Engineer: The target is the transcriptional repressor DicA from Eubacteriales: MEFDYKGIGSRLQKRRKELGYTQEYVSEQTGITPFYISKMENGHVRFSLDMLITLTNCLKMDLGTALFGQRLIRDNTPASDFLFFYERASKKQRQILDNLVELIKTI

The starting nanobody, numbered sequentially along its chain: QVQLQESGGGLVQPGGSLRLSCAASGSTSGIENMGWYRQPPGKQREWVATIFSSGTTEYADSVKGRFAISRDNAKNTVYLQMNDLKPEDTAVYYCNAKAGIPLSWGQGTQVTVSS

The two are predicted to dock like this:
């Protein structure tokens, strides 16, 4: 499966600039280096889901807007359903989901 | 929680060298990366260097080739070797560790490069 890393990166950069945040400030808040943030914003790296969630939280940005250009609350989007499920998931279910995230990082 | 203690700052002449240390204690098993930031007088804090648990390192362009970050896993300590120091390197240097959010930060150590 291939995400649109260039599209996602562009939306992250746009949101960061709307907030008036520098890449240095975002780095300070997230522990992601400014170098790597630049690569994420330009679509030059296949960043992890963990990094995306960290960055969207810092940017006060809906995950669906980052992934698809649409807010999660409009429709039953995959990202909205995932977050809602994860928050209510059992310990065993969360464990399985975390393992799937690690597998995706190897793609 | 991770507690961080910096040391090694001081006054040095231009062209000189310093080695900063950052000892981590507490719940250190979850640390993904450790790094150094600095805050020059009257300016915003800026990133300097990061070392990841893999051993991979990254540097800000302004220090690349002059600074080297390294790690002693047995001591849970990260070092910043600063060579060819310049007056613009004058800052309070902060160590940090990422073991989730928010990051853990040290108290900072002053580095002054002046003749």
């Amino acid at each position: 499966m291939e995400f649109d890393y260039k599209g996602i990166g562009s939306r992250l950069q746009k949101r960061r600039k709307e907030l008036g945040y520098t890449q240095e400030y975002v780095s300070e808040q997230t522990g992601i280096t400014p170098f790597y943030i630049s690569k994420m914003e330009n679509g030059h790296v296949r960043f992890s889901l963990d990094m995306l969630i960290t960055l969207t939280n810092c940017l006060k940005m809906d995950l669906g807007t980052a992934l698809f250009g649409q807010r999660l609350i409009r429709d039953n989007t995959p990202a909205s359903d995932f977050l809602f499920f994860y928050e209510r998931a059992s310990k065993k279910q969360r464990q399985i989901l975390d393992n799937l995230v690690e597998l995706i990082k190897t793609i | 929680q991770v507690q961080l203690q910096e040391s090694g700052g001081g006054l040095v002449q231009p062209g000189g060298s310093l080695r900063l240390s950052c000892a981590a204690s507490g719940s250190t098993s979850g640390i993904e990366n450790m790094g150094w930031y600095r805050q020059p007088p009257g300016k915003q804090r800026e990133w300097v260097a990061t070392i990841f648990s893999s051993g991979t390192t990254e540097y800000a362009d302004s220090v690349k080739g002059r600074f080297a970050i390294s790690r002693d896993n047995a001591k849970n300590t990260v070092y910043l070797q600063m060579n060819d120091l310049k007056p613009e390197d004058t800052a309070v240097y902060y160590c940090n560790a990422k073991a989730g959010i928010p990051l853990s930060w040290g108290q900072g150590t002053q580095v002054t490069v002046s003749s």

Analyst: All structures and binding effects here are computed estimates, untested by experiment.

Engineer: What do p.Glu58Asn in CDR2 and p.Lys98Thr and p.Ile101Asn in CDR3 do?

Analyst: Glu58 hydrogen-bonds to target Thr33, Lys98 bonds to target Thr30's backbone, and Ile101 rests against target Thr30 and Thr54. The predicted effect is negative. No reliable pose emerges, perhaps because the shorter side chains cannot reach those partners.

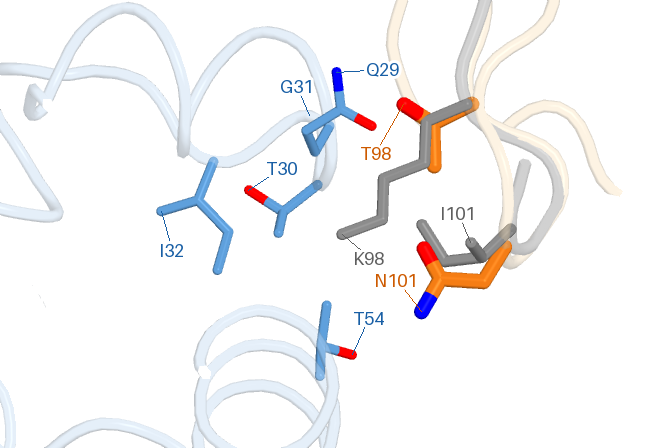
Changes p.Lys98Thr and p.Ile101Asn, overlaid on the earlier pose near target Thr30 and Thr54, with old side chains gray, new ones orange and target residues blue. These views use one predicted model apiece and draw its polar contacts as dashes; the text follows the consensus of the predictions, so the two can differ.

Engineer: And p.Glu32Lys in CDR1, with p.Lys98Leu and p.Ile101Tyr?

Analyst: Glu32 has no steady contact, while Lys98 and Ile101 meet target Thr30. This variant is inferior by the score. Its placement is uncertain, but leucine cannot supply lysine's hydrogen bond, which may matter.

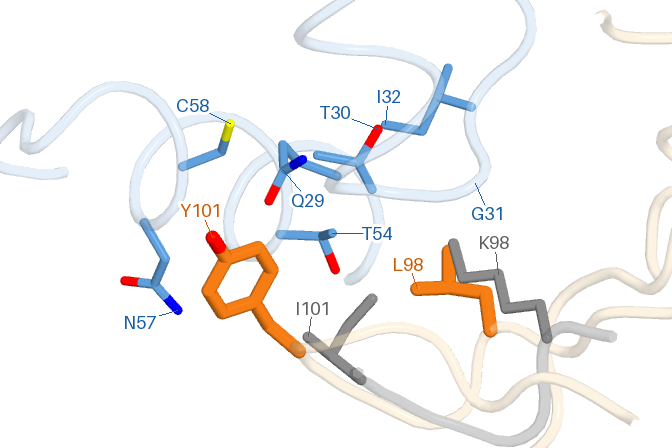
Changes p.Lys98Leu and p.Ile101Tyr near target Thr30, Gly31 and Thr54.

Engineer: What about p.Phe52Tyr in CDR2 and p.Leu103Phe in CDR3?

Analyst: Phe52 grazes target Thr33, and Leu103 lies against target Thr30 and Gly31. The predicted effect is negative, so the start remains the running best. The pose is unresolved; possibly a rigid ring fits poorly where leucine sits.

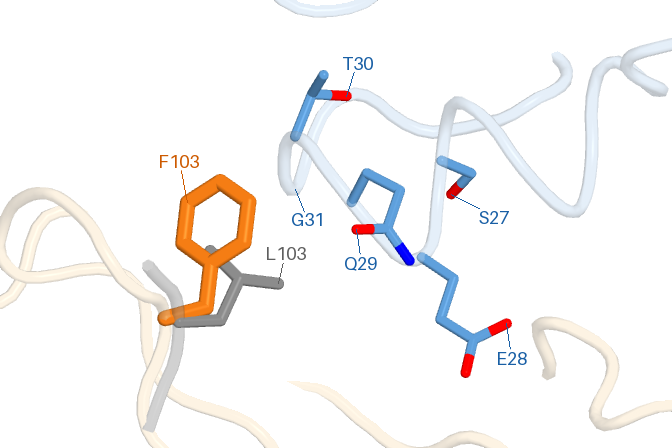
Change p.Leu103Phe, overlaid on the earlier pose near target Thr30 and Gly31.

Engineer: How do p.Ser54Asp in CDR2 and p.Pro102Ser in CDR3 fare?

Analyst: Neither original residue steadily touches the target. The variant is superior by the score and becomes the running best. The replacements make no steady contact either, but Lys98 shifts to target Thr54 and Ile101 reaches target Ile53. Asn33 and Lys98 lose their bonds to the target backbone, and Glu32 nears the like-charged target Asp50. Removing proline may let CDR3 resettle, though the contacts leave the gain unexplained.

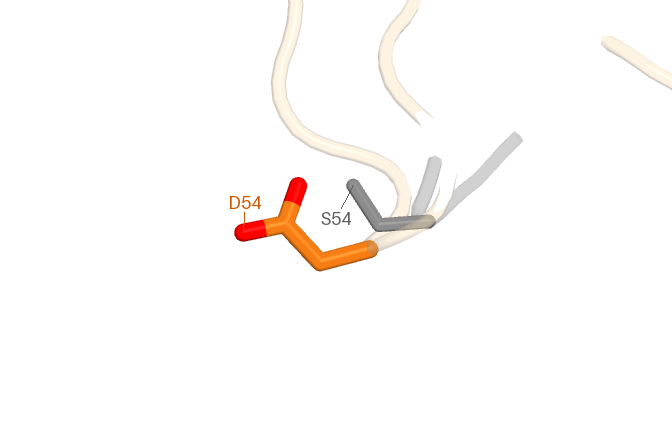
Change p.Ser54Asp, with no target residue close enough to draw.

Engineer: What happens with p.Ile101Ala and p.Leu103Tyr?

Analyst: Ile101 now sits against target Asp50 and Ile53, and Leu103 against target Thr30 and Gly31. The predicted effect is strongly negative, with no dependable pose. Alanine probably gives up hydrophobic contact, while tyrosine may be too bulky.

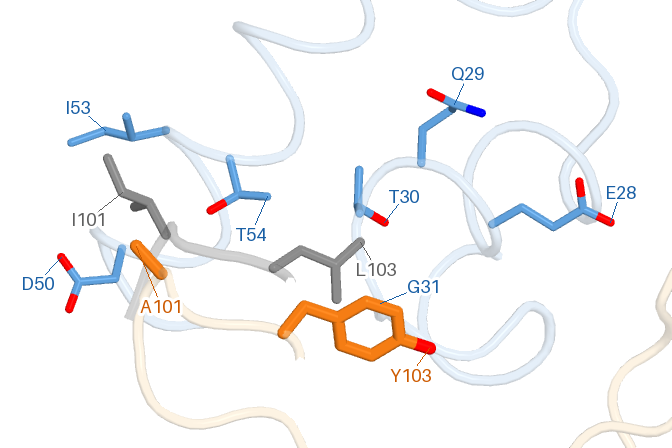
Changes p.Ile101Ala and p.Leu103Tyr near target Thr30, Gly31, Asp50 and Ile53.

Engineer: And p.Tyr59Leu in CDR2 with p.Gly100Ser in CDR3?

Analyst: Tyr59 skims target Phe35, and Gly100 skims target Asp50 and Thr54. The predicted effect is neutral, and the running best stands. Ser100 hydrogen-bonds to target Asp50, but Lys98 trades target Thr54 for Gly31 and Ile101 loses target Ile53, plausibly cancelling the gain.

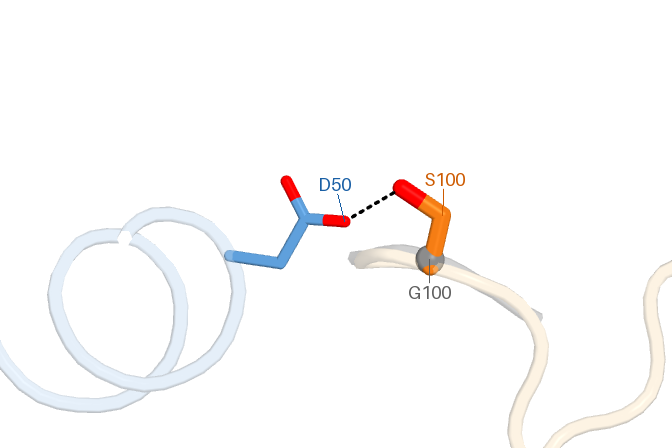
Change p.Gly100Ser beside target Asp50.

Engineer: What about p.Asn33Thr in CDR1, with p.Lys98Arg and p.Gly100Arg?

Analyst: Asn33 brushes target Gly31, Lys98 contacts target Thr54, and Gly100 lies near target Asp50. The predicted effect is positive, making this the running best. The binder's Thr33 still only brushes Gly31, Arg98 meets target Gly31 and Met51, and Arg100 forms a salt bridge with Asp50. That charge pairing may help, though no change is tested alone.

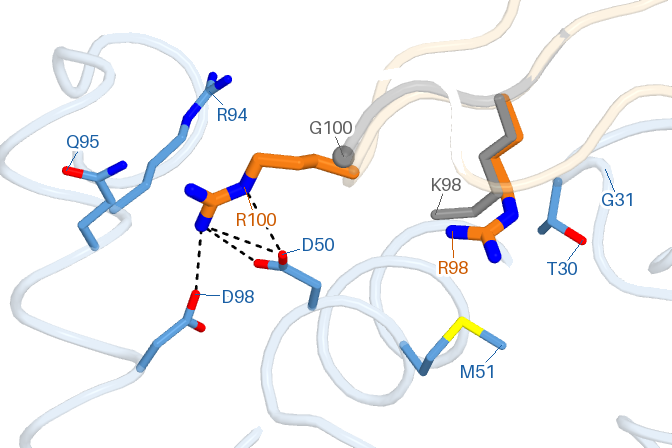
Changes p.Lys98Arg and p.Gly100Arg near target Gly31, Asp50 and Met51, with the old binder overlaid on the new pose.

Engineer: How about p.Thr50Asn in CDR2, with p.Arg98Leu and p.Leu103Phe?

Analyst: The binder's Thr50 touches target Thr33, Arg98 touches target Gly31 and Met51, and Leu103 covers target Thr30 and Gly31. By the score, this is far inferior. No clear pose forms; Leu98 and Phe103 each appear in earlier losing variants, so either could contribute.

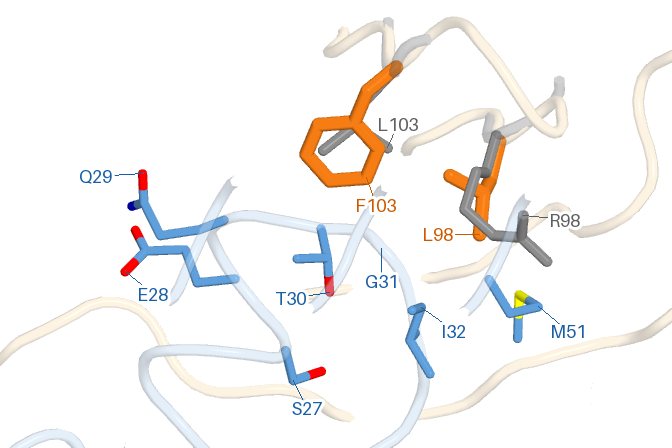
Changes p.Arg98Leu and p.Leu103Phe, overlaid on the earlier pose near target Thr30, Gly31 and Met51.

Engineer: What do p.Thr33Met and p.Arg98Lys do?

Analyst: The binder's Thr33 hardly reaches target Gly31, while Arg98 contacts target Gly31 and Met51. The variant is superior by the score and becomes the running best. Met33 nestles against target Ile32 and Met51, a hydrophobic patch that likely suits its long, flexible side chain. Lys98 touches Ile32 and hydrogen-bonds to target Thr54, and Phe52 gains target Tyr36.

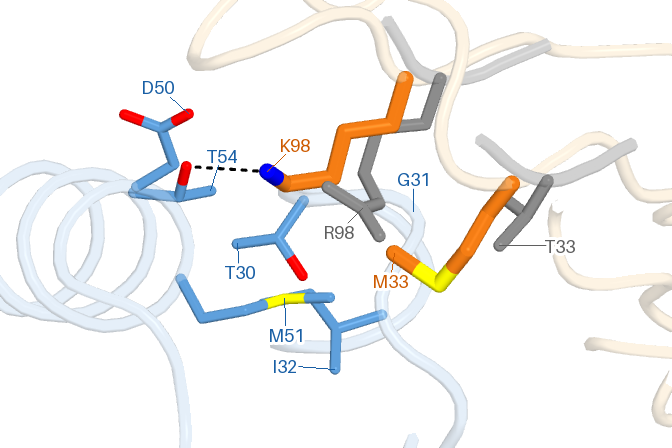
Changes p.Thr33Met and p.Arg98Lys near target Ile32, Met51 and Thr54.

Engineer: And p.Glu32Arg with p.Ile101Leu?

Analyst: Glu32 sits near target Asp50's like charge, and Ile101 contacts target Asp50 and Ile53. The score is essentially unchanged, as is the running best. Arg32 forms a salt bridge with Asp50 and Leu101 keeps isoleucine's partners, but Met33 loses target Ile32, perhaps offsetting the better charge match.

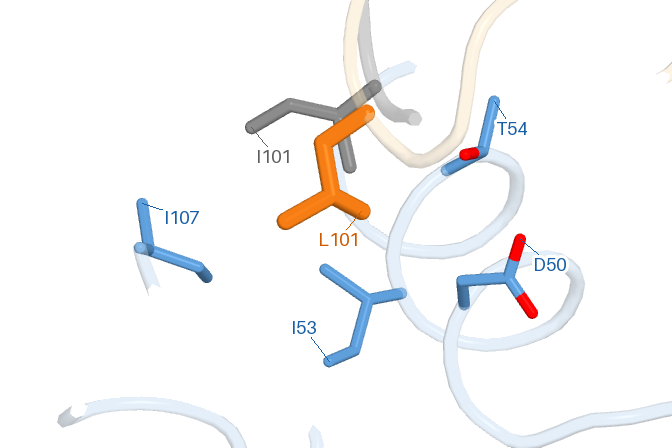
Change p.Ile101Leu near target Asp50 and Ile53.

Engineer: What comes of p.Glu58Lys and p.Lys98Arg?

Analyst: Glu58 bonds to target Thr33 and leans on target Phe35; Lys98 touches target Ile32 and bonds to target Thr54. The predicted effect is sharply negative, with no trustworthy pose. Arg98 appears in an earlier gain, so suspicion falls on the charge reversal at 58, though arginine might also crowd Met33.

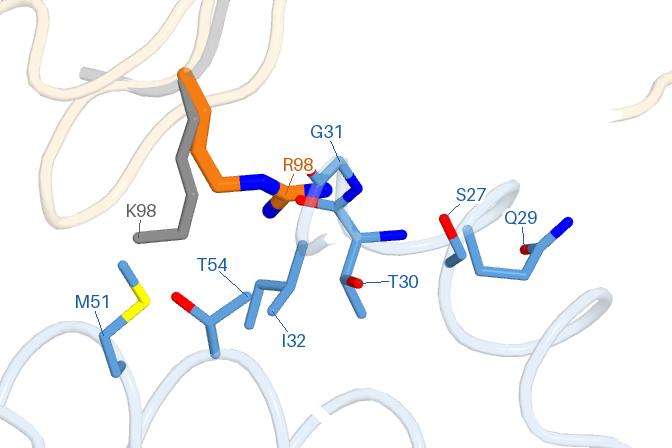
Change p.Lys98Arg, overlaid on the earlier pose near target Ile32, Met51 and Thr54.

Engineer: What about p.Arg100Leu and p.Leu103Gly?

Analyst: In the running best, Arg100 only grazes target Asp50, Thr54 and Ile107, while Leu103 still covers target Thr30 and Gly31. This variant is far inferior by the score, and its docking is uncertain. Glycine removes that cover and leucine removes a positive charge near Asp50; either might be costly.

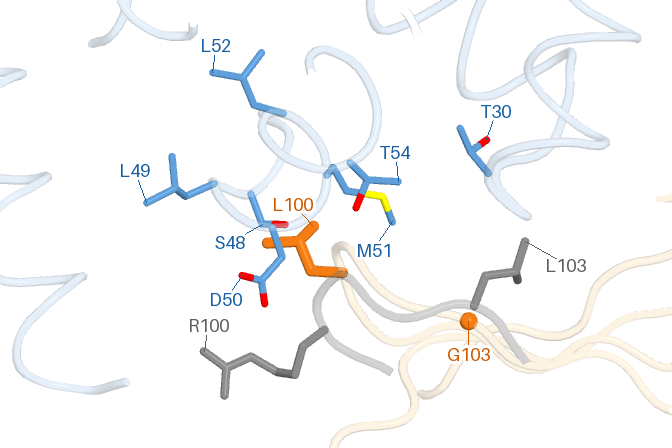
Changes p.Arg100Leu and p.Leu103Gly, overlaid on the earlier pose near target Thr30, Asp50 and Thr54.

Engineer: How do p.Phe52Ile and p.Glu58Val fare?

Analyst: Phe52 rests on target Tyr36, and Glu58 engages target Thr33 and Phe35. The predicted effect is negative. Ile52 has no steady contact, Val58 keeps only Phe35, and Met33 loses target Ile32, although framework Trp105 gains target Glu28. Losing the aromatic contact and the hydrogen bond probably outweighs that gain.

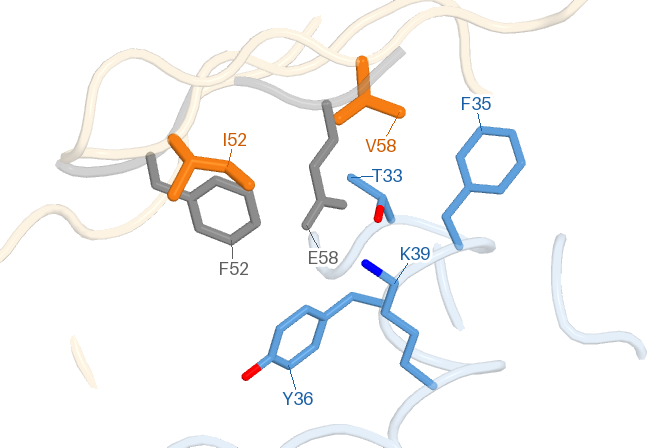
Changes p.Phe52Ile and p.Glu58Val near target Thr33, Phe35 and Tyr36.

Engineer: And p.Arg100Lys with p.Leu103His?

Analyst: Arg100 lightly touches target Asp50, Thr54 and Ile107, and Leu103 lies over target Thr30 and Gly31. By the score, the variant is greatly inferior. Lys100 stays peripheral, and His103 bonds to the backbone of target Gln29 and Thr30 but leaves Gly31. Those bonds may not repay the cost of burying a polar ring.

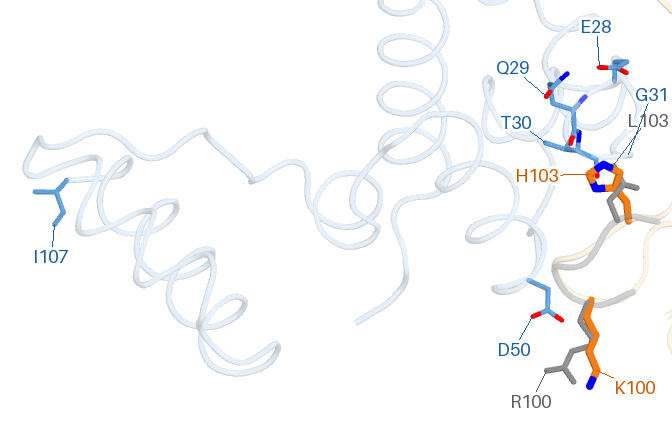
Changes p.Arg100Lys and p.Leu103His near target Gln29, Thr30 and Asp50.

Engineer: What about p.Phe52Met, with p.Asn96His and p.Ile101Leu in CDR3?

Analyst: Phe52 contacts target Tyr36, Asn96 skims target Gly31, and Ile101 meets target Asp50 and Ile53. The predicted effect is strongly negative. Met52 only brushes Tyr36, which Met33 now touches; His96 presses against Gly31, and Leu101 keeps isoleucine's partners. Leu101 appears in a neutral variant, so the lost ring or the bulkier histidine seems likelier to blame.

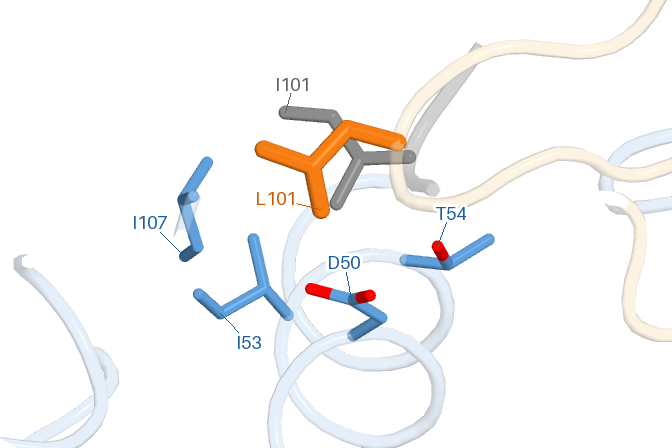
Change p.Ile101Leu near target Asp50, Ile53 and Thr54.

Engineer: What happens with p.Lys98Leu, p.Arg100Gly and p.Ile101Pro?

Analyst: Lys98 bonds to target Thr54, Arg100 grazes target Asp50, and Ile101 lies against target Asp50 and Ile53. The variant is far inferior by the score and finds no convincing pose. CDR3 loses its positive charges, and proline may distort the loop.

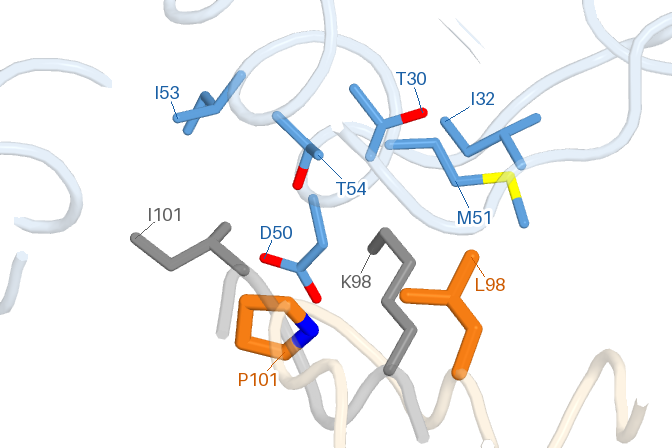
Changes p.Lys98Leu and p.Ile101Pro near target Asp50, Ile53 and Thr54.

Engineer: Which design is best overall?

Analyst: The one carrying p.Asn33Met, p.Ser54Asp, p.Gly100Arg and p.Pro102Ser is far superior to the start by the score, with a confidently modelled interface: QVQLQESGGGLVQPGGSLRLSCAASGSTSGIEMMGWYRQPPGKQREWVATIFSDGTTEYADSVKGRFAISRDNAKNTVYLQMNDLKPEDTAVYYCNAKARISLSWGQGTQVTVSS

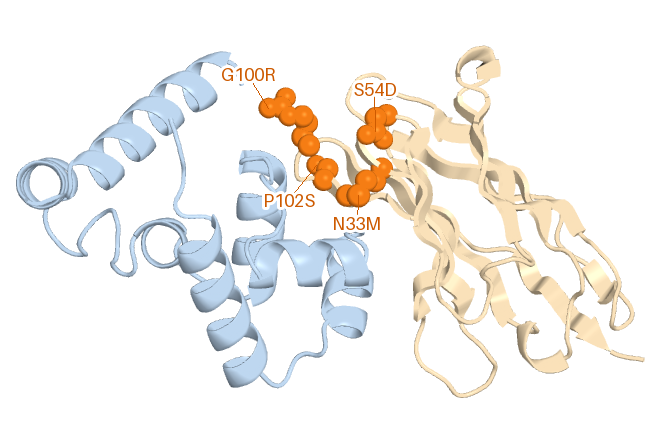
The whole final complex, target pale blue and binder pale orange, with side chains that differ from the start as orange spheres.

Engineer: What does this target want from a binder?

Analyst: The predictions favor a framework that holds the target's Glu24 to Glu28 helix, through hydrogen bonds from Tyr37 and Trp47 and a salt bridge from Arg45. In CDR2, they favor small Thr50 and hydrogen-bonding Glu58 at target Thr33, and aromatic Phe52 against target Tyr36.

They also favor flexible, hydrophobic Met33 on target Ile32 and Met51, with a long, positive side chain at 98, where lysine bonds to target Thr54. Arginine suits 100, though its salt bridge does not persist. Position 101 appears to need a branched aliphatic residue against target Ile53, and 103 a leucine over target Thr30 and Gly31.

Because changes come in groups, individual credit is uncertain. Still, the predictions argue against replacing Phe52, Glu58 or Leu103, removing the charge at 98, or making 101 tiny, polar, aromatic or proline.